# Nanobody variants against a CdiI C-terminal domain-containing protein

The target was a CdiI C-terminal domain-containing protein from Actinomycetes: MDLIFWTVADYSRSWERALRELEASDNSTSCLISSITDPETANFIFCWPIYREGESVHVQNSIIFLDGLEEEFNPQEPWRYVEARSLVDEDGNQISEWSTTVSEVRRFRESIGGQ

The starting nanobody, numbered sequentially like the target, was: EVQLVESGGGLVQAGDSLRLSCTASGRDASGYAVAWFRQAPGKEREFVSVILPVFGPPDYADSVRGRFSISADSAKNTVYLQMNSLKPEDTAVYYCAVAPAVEFNVGQWGKENSHWGQGTQVTVSS

Co-folded model of the target and the binder:
């Protein structure tokens, strides 16, 4: 995979920040960047949108298209580019989704922060 | 450190099913990806399946997709590999392995932070 632009440490810091965003409120949205190349030359990046609804957390797999953005892509706040949760895409295809809980997310965040 | 114990291997007939288990002990494994690899005699170890229990969908090698299913029971710190429609070419020693989820996601599999089980033999006769 692509470690040329981001190191493991960069991904770890990004993921920790994104997961902390979910703890801000009972209904929040965040995003984990799963693969990123240089935004100045890339057309898109891969991410996992994360949607919190109370104690439930739902995770999807998505792409952020960089060439359609009105401003420079800010990888520090990837949740700003995530669309509202939907179970179907623009073409009517089902979007795969995984569910977990806030307590499992908190355990995970603490495990990467304590490395 | 995380310690891994595989179980569930055995001798079966082609077309049969078998379920492997990988139980972690020691540290809480919630931040780890858990994967299955296999090694047939005279061949290199190959990837079979992976799960990130908190966030990621399971993934599979093309050779097993649709036949094998990986799942997790976080209460038991155990990951299962359900193997259906077994073929003689599935004969191998199956290993479970763990690595921190971030390292797995970025392809750092098999580095110093990876841990491997002892392996369990699966033999599929025709």

Every structure and effect described here came from computational prediction, and none was measured.

## The CDR2 and CDR3 loops

The first variant was Val54→Ala/Pro58→Glu/Gly107→Val. In the nanobody's CDR2, Val54 had packed against target Glu104 and Phe108, and Pro58 had grazed Trp98. In CDR3, Gly107 had brushed target Met1. For binding to the target, the combination was predicted to be beneficial, and it became the parent sequence.

Ala54 kept the Phe108 contact and formed a backbone hydrogen bond to target Thr100, while the other two new residues remained peripheral. Nanobody Gly56 gained a backbone hydrogen bond to target Trp98, and Phe104 settled against target Trp48, although some other CDR3 contacts were lost. A smaller residue at 54 may have let CDR2 approach the target's strand, but no mutation could be credited alone.

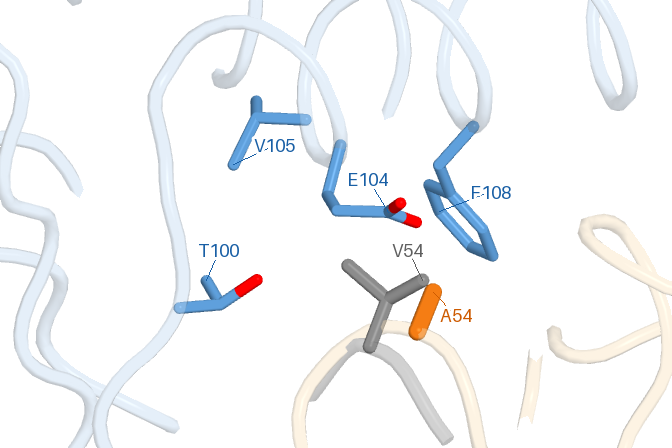
Val54→Ala near target Thr100, Glu104 and Phe108, with the old side chain gray, the new one orange and target residues blue. The close-ups each come from a single predicted structure, whose polar contacts are dashed; only those that persist from model to model count as bonds in the text.

Ala101→Gly removed a CDR3 methyl group that rested on Phe108, in a target helix. With this mutation in place, predicted binding fell. Glycine only skimmed target Trp15 and Phe108, so the methyl had probably filled a useful space, and it may also have steadied the loop.

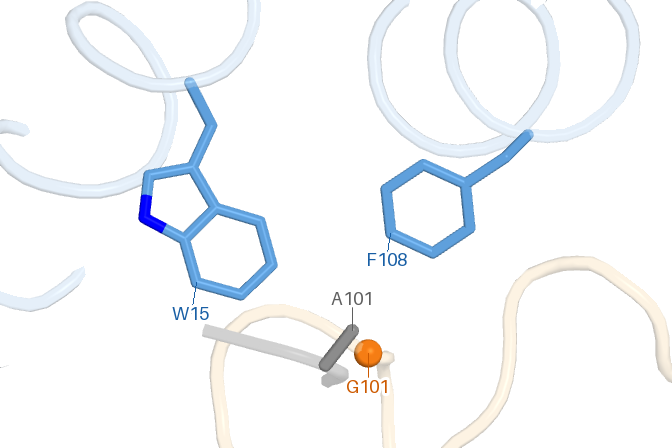
Ala101→Gly beside target Trp15 and Phe108.

Ala101→Leu instead enlarged the side chain facing target Phe108. It was computed to be strongly unfavorable for binding, and no reliable complex emerged. Together with the glycine result, this suggested room for a methyl group and little more, so alanine stayed.

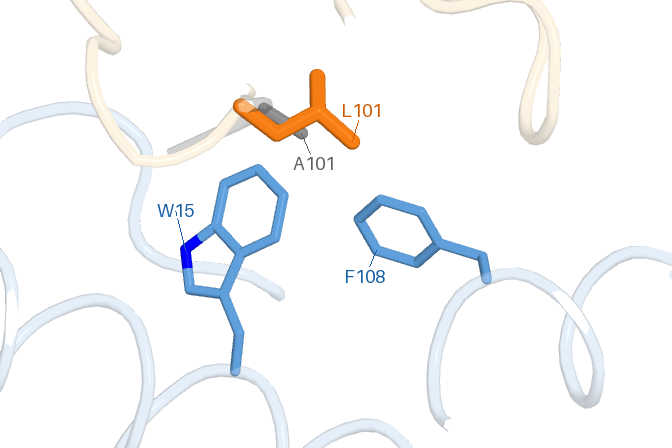
Ala101→Leu with target Trp15 and Phe108.

Val102→Ser/Glu103→Ile/Phe104→Val changed three consecutive CDR3 residues. Val102 had packed against the target helix bearing Val8, Tyr11 and Trp15, Glu103 against Val8, and Phe104 against Trp48. The model suggested that the trio severely hindered recognition of the target, and it could not place the nanobody with confidence. Losing hydrophobic surface at 102 and 104 was a plausible cause, though the individual effects were not separable.

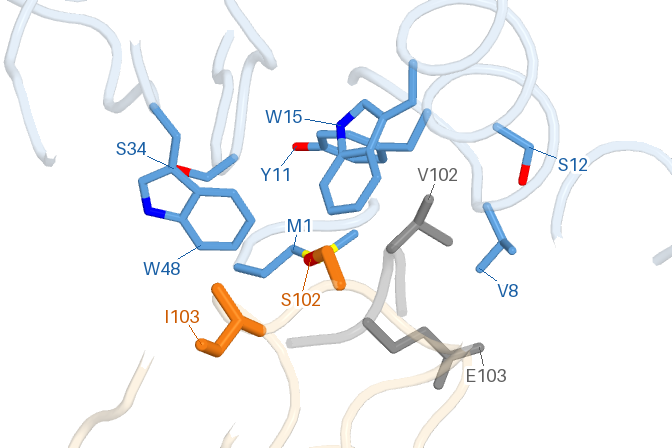
Val102→Ser and Glu103→Ile, laid onto the parent's pose near target Val8, Tyr11, Trp15 and Trp48.

Asn105→Met replaced a CDR3 amide that hydrogen-bonded to Ser34 on a target strand. For predicted binding, the mutation was harmful. Methionine touched target Met1, Trp15, Ser34 and Trp48, but the hydrogen bond disappeared, as did the packing of nanobody Phe104 on Trp48. Broader nonpolar contact apparently did not make up for those specific interactions.

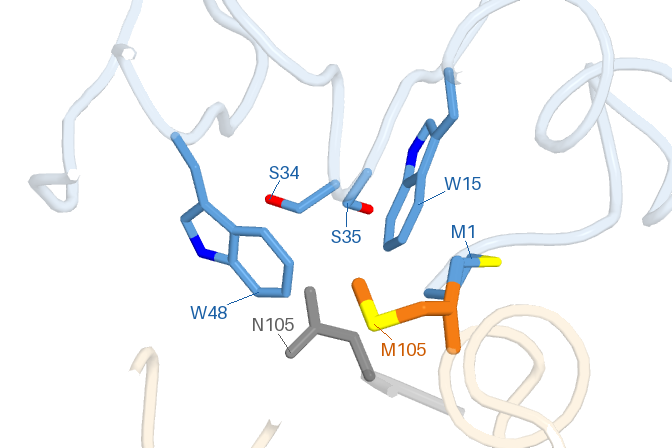
Asn105→Met among target Met1, Trp15, Ser34 and Trp48.

Phe55→Tyr added a hydroxyl to a CDR2 ring lying among target Leu19, Leu32, Val105 and Phe108. With tyrosine in place, predicted binding fell sharply, and the binding pose became uncertain. These hydrophobic surroundings probably offered neither space for a longer side chain nor a partner to repay the hydroxyl's loss of water.

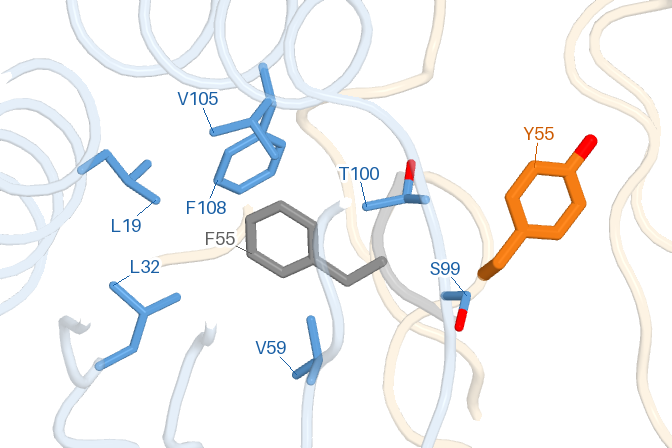
Phe55→Tyr, superimposed on the parent's pose among target Leu19, Leu32, Val105 and Phe108.

## CDR1, CDR3 and the target helices

Asp28→His altered a CDR1 residue that formed a salt bridge with target Arg107. The mutation was unfavorable for modelled binding. Histidine made only a glancing contact with target Ser111. Being mostly uncharged at neutral pH, it presumably could not replace the carboxylate's attraction to arginine.

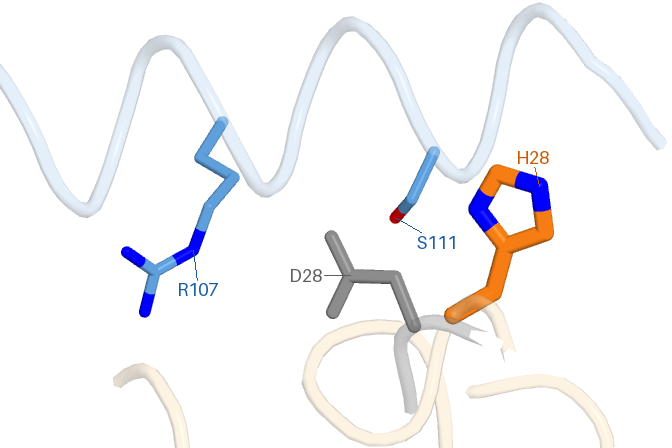
Asp28→His near target Arg107 and Ser111.

Val102→Leu lengthened the CDR3 side chain that sat against target Val8, Tyr11 and Trp15. The model suggested that this greatly hindered recognition, and it gave no trustworthy arrangement of the two proteins. Both residues are hydrophobic, so shape was the likelier problem: leucine branches one carbon farther out than valine and may have fitted poorly against the helix.

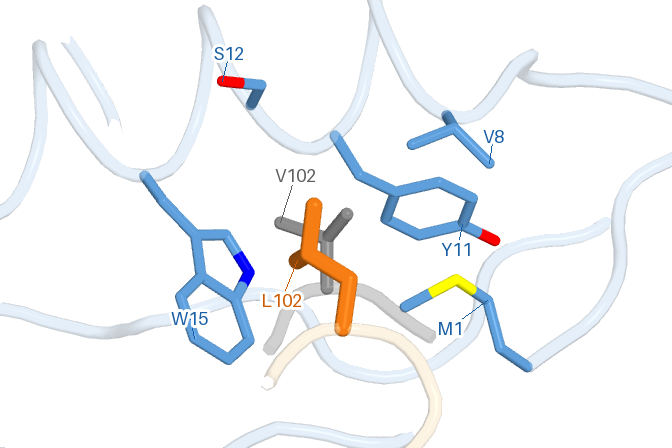
Val102→Leu facing target Val8, Tyr11 and Trp15.

Val102→Thr kept the shape of that same valine but exchanged a methyl for a hydroxyl. For binding to the target, this was predicted to be harmful. Threonine still met target Tyr11 and Trp15, but neither it nor neighboring Glu103 packed on target Val8. A polar group so near the backbone may have suited this spot poorly.

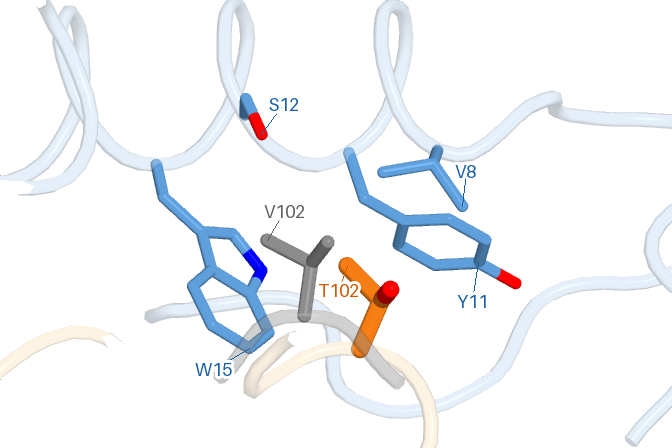
Val102→Thr alongside target Val8, Tyr11 and Trp15.

Asp28→Thr/Gly31→Met/Pro100→Leu combined two CDR1 mutations with one in CDR3. Asp28 had paired with target Arg107, the Gly31 backbone had hydrogen-bonded to Gln115 in a target loop, and Pro100 had lightly touched Gln115. With all three in place, computed binding dropped steeply, and no dependable pose was found. Removing the charge at 28 probably contributed, as the histidine variant had implied, but the shares of the three mutations remained unknown.

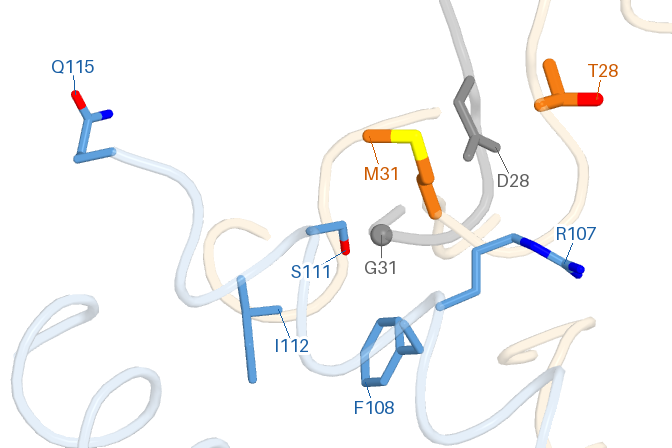
Gly31→Met and Asp28→Thr near target Arg107, Ser111 and Gln115.

## CDR2 and the strand bearing Trp98

Pro57→Ser opened up a CDR2 ring that nestled against target Trp48, Val59 and Trp98. It was predicted to be unfavorable for binding. Serine retained only the Trp98 contact, and nanobody Gly56 lost its backbone hydrogen bond to that residue. Proline likely both covered a hydrophobic patch and held the loop in a shape suited to that bond.

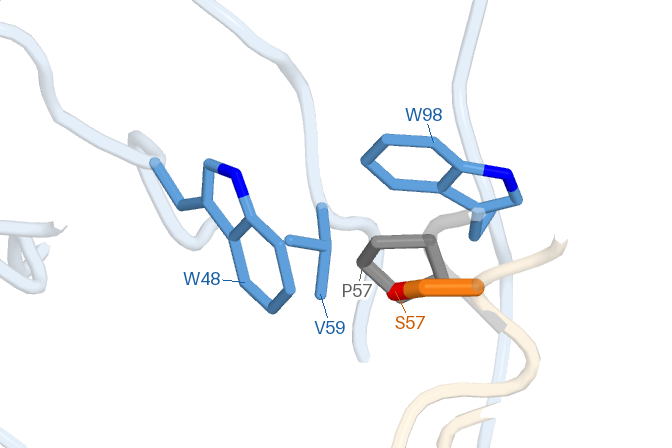
Pro57→Ser against target Trp48, Val59 and Trp98.

Arg27→Ser/Gly56→Ala/Phe104→Trp changed one residue in each CDR. Arg27 had no persistent target contact, Gly56 hydrogen-bonded to target Trp98, and Phe104 lay on target Trp48. The model suggested that this variant hindered recognition. Ser27 stayed clear of the target and Trp104 still met Trp48, while Ala56 packed on Trp98 without the hydrogen bond. That missing bond was a possible explanation, although the alanine was never tested alone.

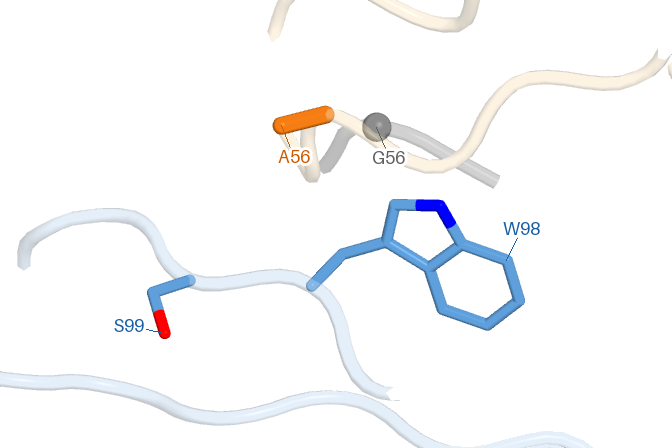
Gly56→Ala beside target Trp98 and Ser99.

## Around target Ser111 and Trp15

Gly31→Leu added a side chain in CDR1, where glycine had made a backbone hydrogen bond to target Gln115. For predicted binding, the mutation was beneficial, and this variant became the parent sequence. Leu31 packed on target Ser111, and nanobody Asn105 added packing against target Ser34. The Gln115 bond was lost, along with a contact between nanobody Ser30 and target Arg107. Leucine probably covered helix surface that glycine had left bare.

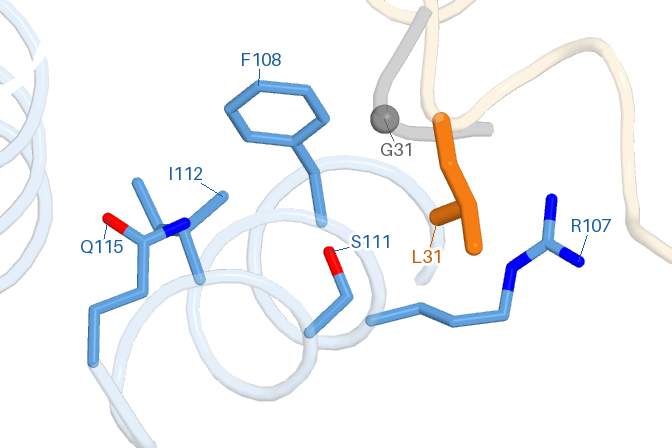
Gly31→Leu near target Arg107, Phe108, Ser111 and Gln115.

Ser30→Tyr/Gly56→Tyr/Val102→Leu introduced three larger residues. Ser30 had grazed target Glu104, Arg107 and Phe108, Gly56 had bonded to Trp98, and Val102 had leaned on Val8, Tyr11 and Trp15. With these mutations in place, predicted binding fell heavily, leaving no credible model of the complex. Leu102 alone had been very damaging in the previous parent and could have been enough here, so little could be concluded about the tyrosines.

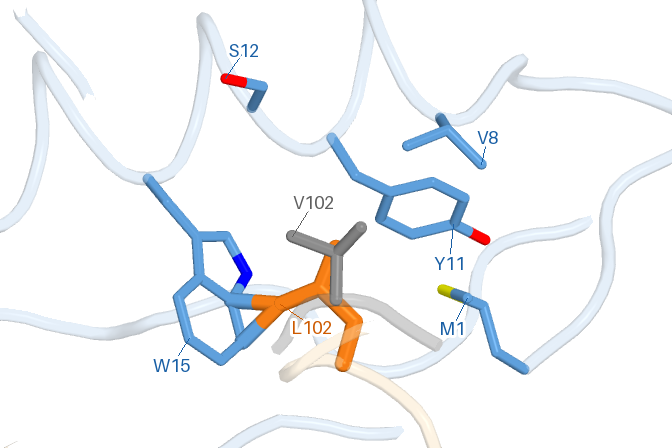
Val102→Leu with target Val8, Tyr11, Ser12 and Trp15.

Val102→Gln put a longer, polar side chain at the same contact with target Val8, Tyr11 and Trp15. It was about neutral for computed binding, and the parent kept valine. Glutamine lost Val8 but still packed on Tyr11 and Trp15, and it hydrogen-bonded to target Ser12. Its flexible, initially unbranched chain may have fitted where leucine could not, reaching a polar partner that threonine had not engaged.

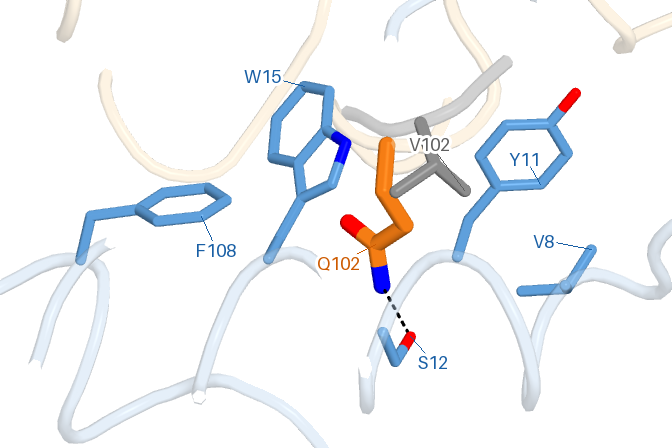
Val102→Gln near target Tyr11, Ser12 and Trp15.

Val102→Thr was then tried in the Leu31 parent, again altering the contact with target Val8, Tyr11 and Trp15. The model suggested that it strongly hindered recognition. Threonine touched target Met1, Tyr11 and Trp15, losing Val8 without gaining a hydrogen bond, and nanobody Asn105 lost its packing on target Ser34. The contacts did not clearly explain why the penalty was larger in this background.

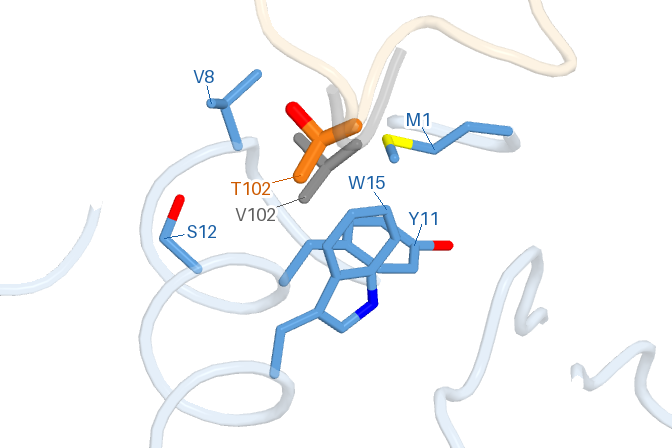
Val102→Thr among target Met1, Val8, Tyr11 and Trp15.

## CDR2 and the patch around Phe108

Phe55→Leu put a smaller aliphatic side chain in place of the CDR2 ring, which in this parent contacted target Trp15, Leu19, Leu32, Val105 and Phe108. For binding to the target, it was predicted to be highly beneficial, and it was carried forward.

Leu55 packed only on target Trp48 and Phe108, and nanobody Asn105 lost some packing on target Ser34. Meanwhile, nanobody Leu31 gained contacts with target Arg107 and Phe108 and a backbone hydrogen bond to Gln115. A smaller residue may have let the whole nanobody seat better, a reading consistent with the poor result for the larger tyrosine.

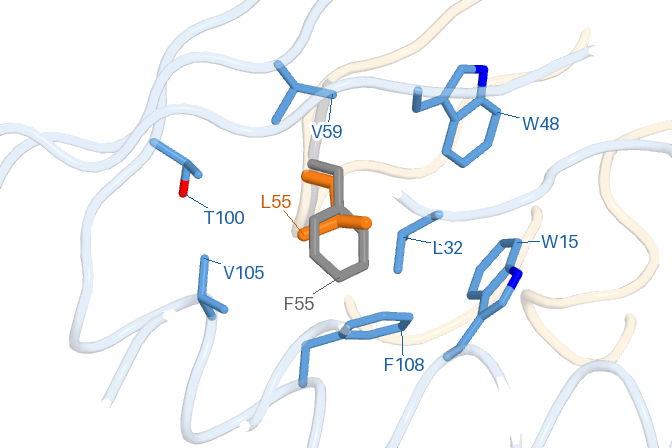
Phe55→Leu among target Trp15, Leu32, Trp48 and Phe108.

## The interface as a whole

The best design carried Gly31→Leu/Val54→Ala/Phe55→Leu/Pro58→Glu/Gly107→Val. Its interface was modelled with confidence, and its predicted binding was far better than that of the starting nanobody.

Its sequence was: EVQLVESGGGLVQAGDSLRLSCTASGRDASLYAVAWFRQAPGKEREFVSVILPALGPEDYADSVRGRFSISADSAKNTVYLQMNSLKPEDTAVYYCAVAPAVEFNVVQWGKENSHWGQGTQVTVSS

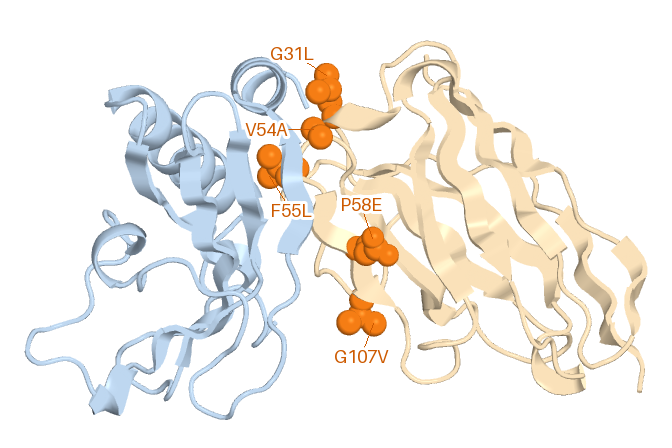
The final complex, with the target pale blue, the nanobody pale orange and the side chains that differ from the start as orange spheres.

The predictions favored compact hydrophobic side chains around target Phe108: leucine at nanobody positions 31 and 55, and alanine at 101. Along the target's strands, they favored keeping Pro57 against Trp48, Val59 and Trp98. The best design also had backbone hydrogen bonds from Ala54 and Gly56 to target Thr100 and Trp98, and Phe104 on target Trp48, though those three positions were only changed in combinations.

Two polar interactions appeared worth preserving: nanobody Asp28 with target Arg107, and Asn105 with target Ser34. Against target Tyr11 and Trp15, position 102 was best served by valine, or by glutamine reaching target Ser12.

The predictions argued against tyrosine at 55, glycine or leucine at 101, leucine or threonine at 102, and giving up the charge at 28, the ring at 57 or the amide at 105. Touching more target residues was no guarantee of better predicted binding, which seemed to depend more on the right size, shape and polar pairing at each position.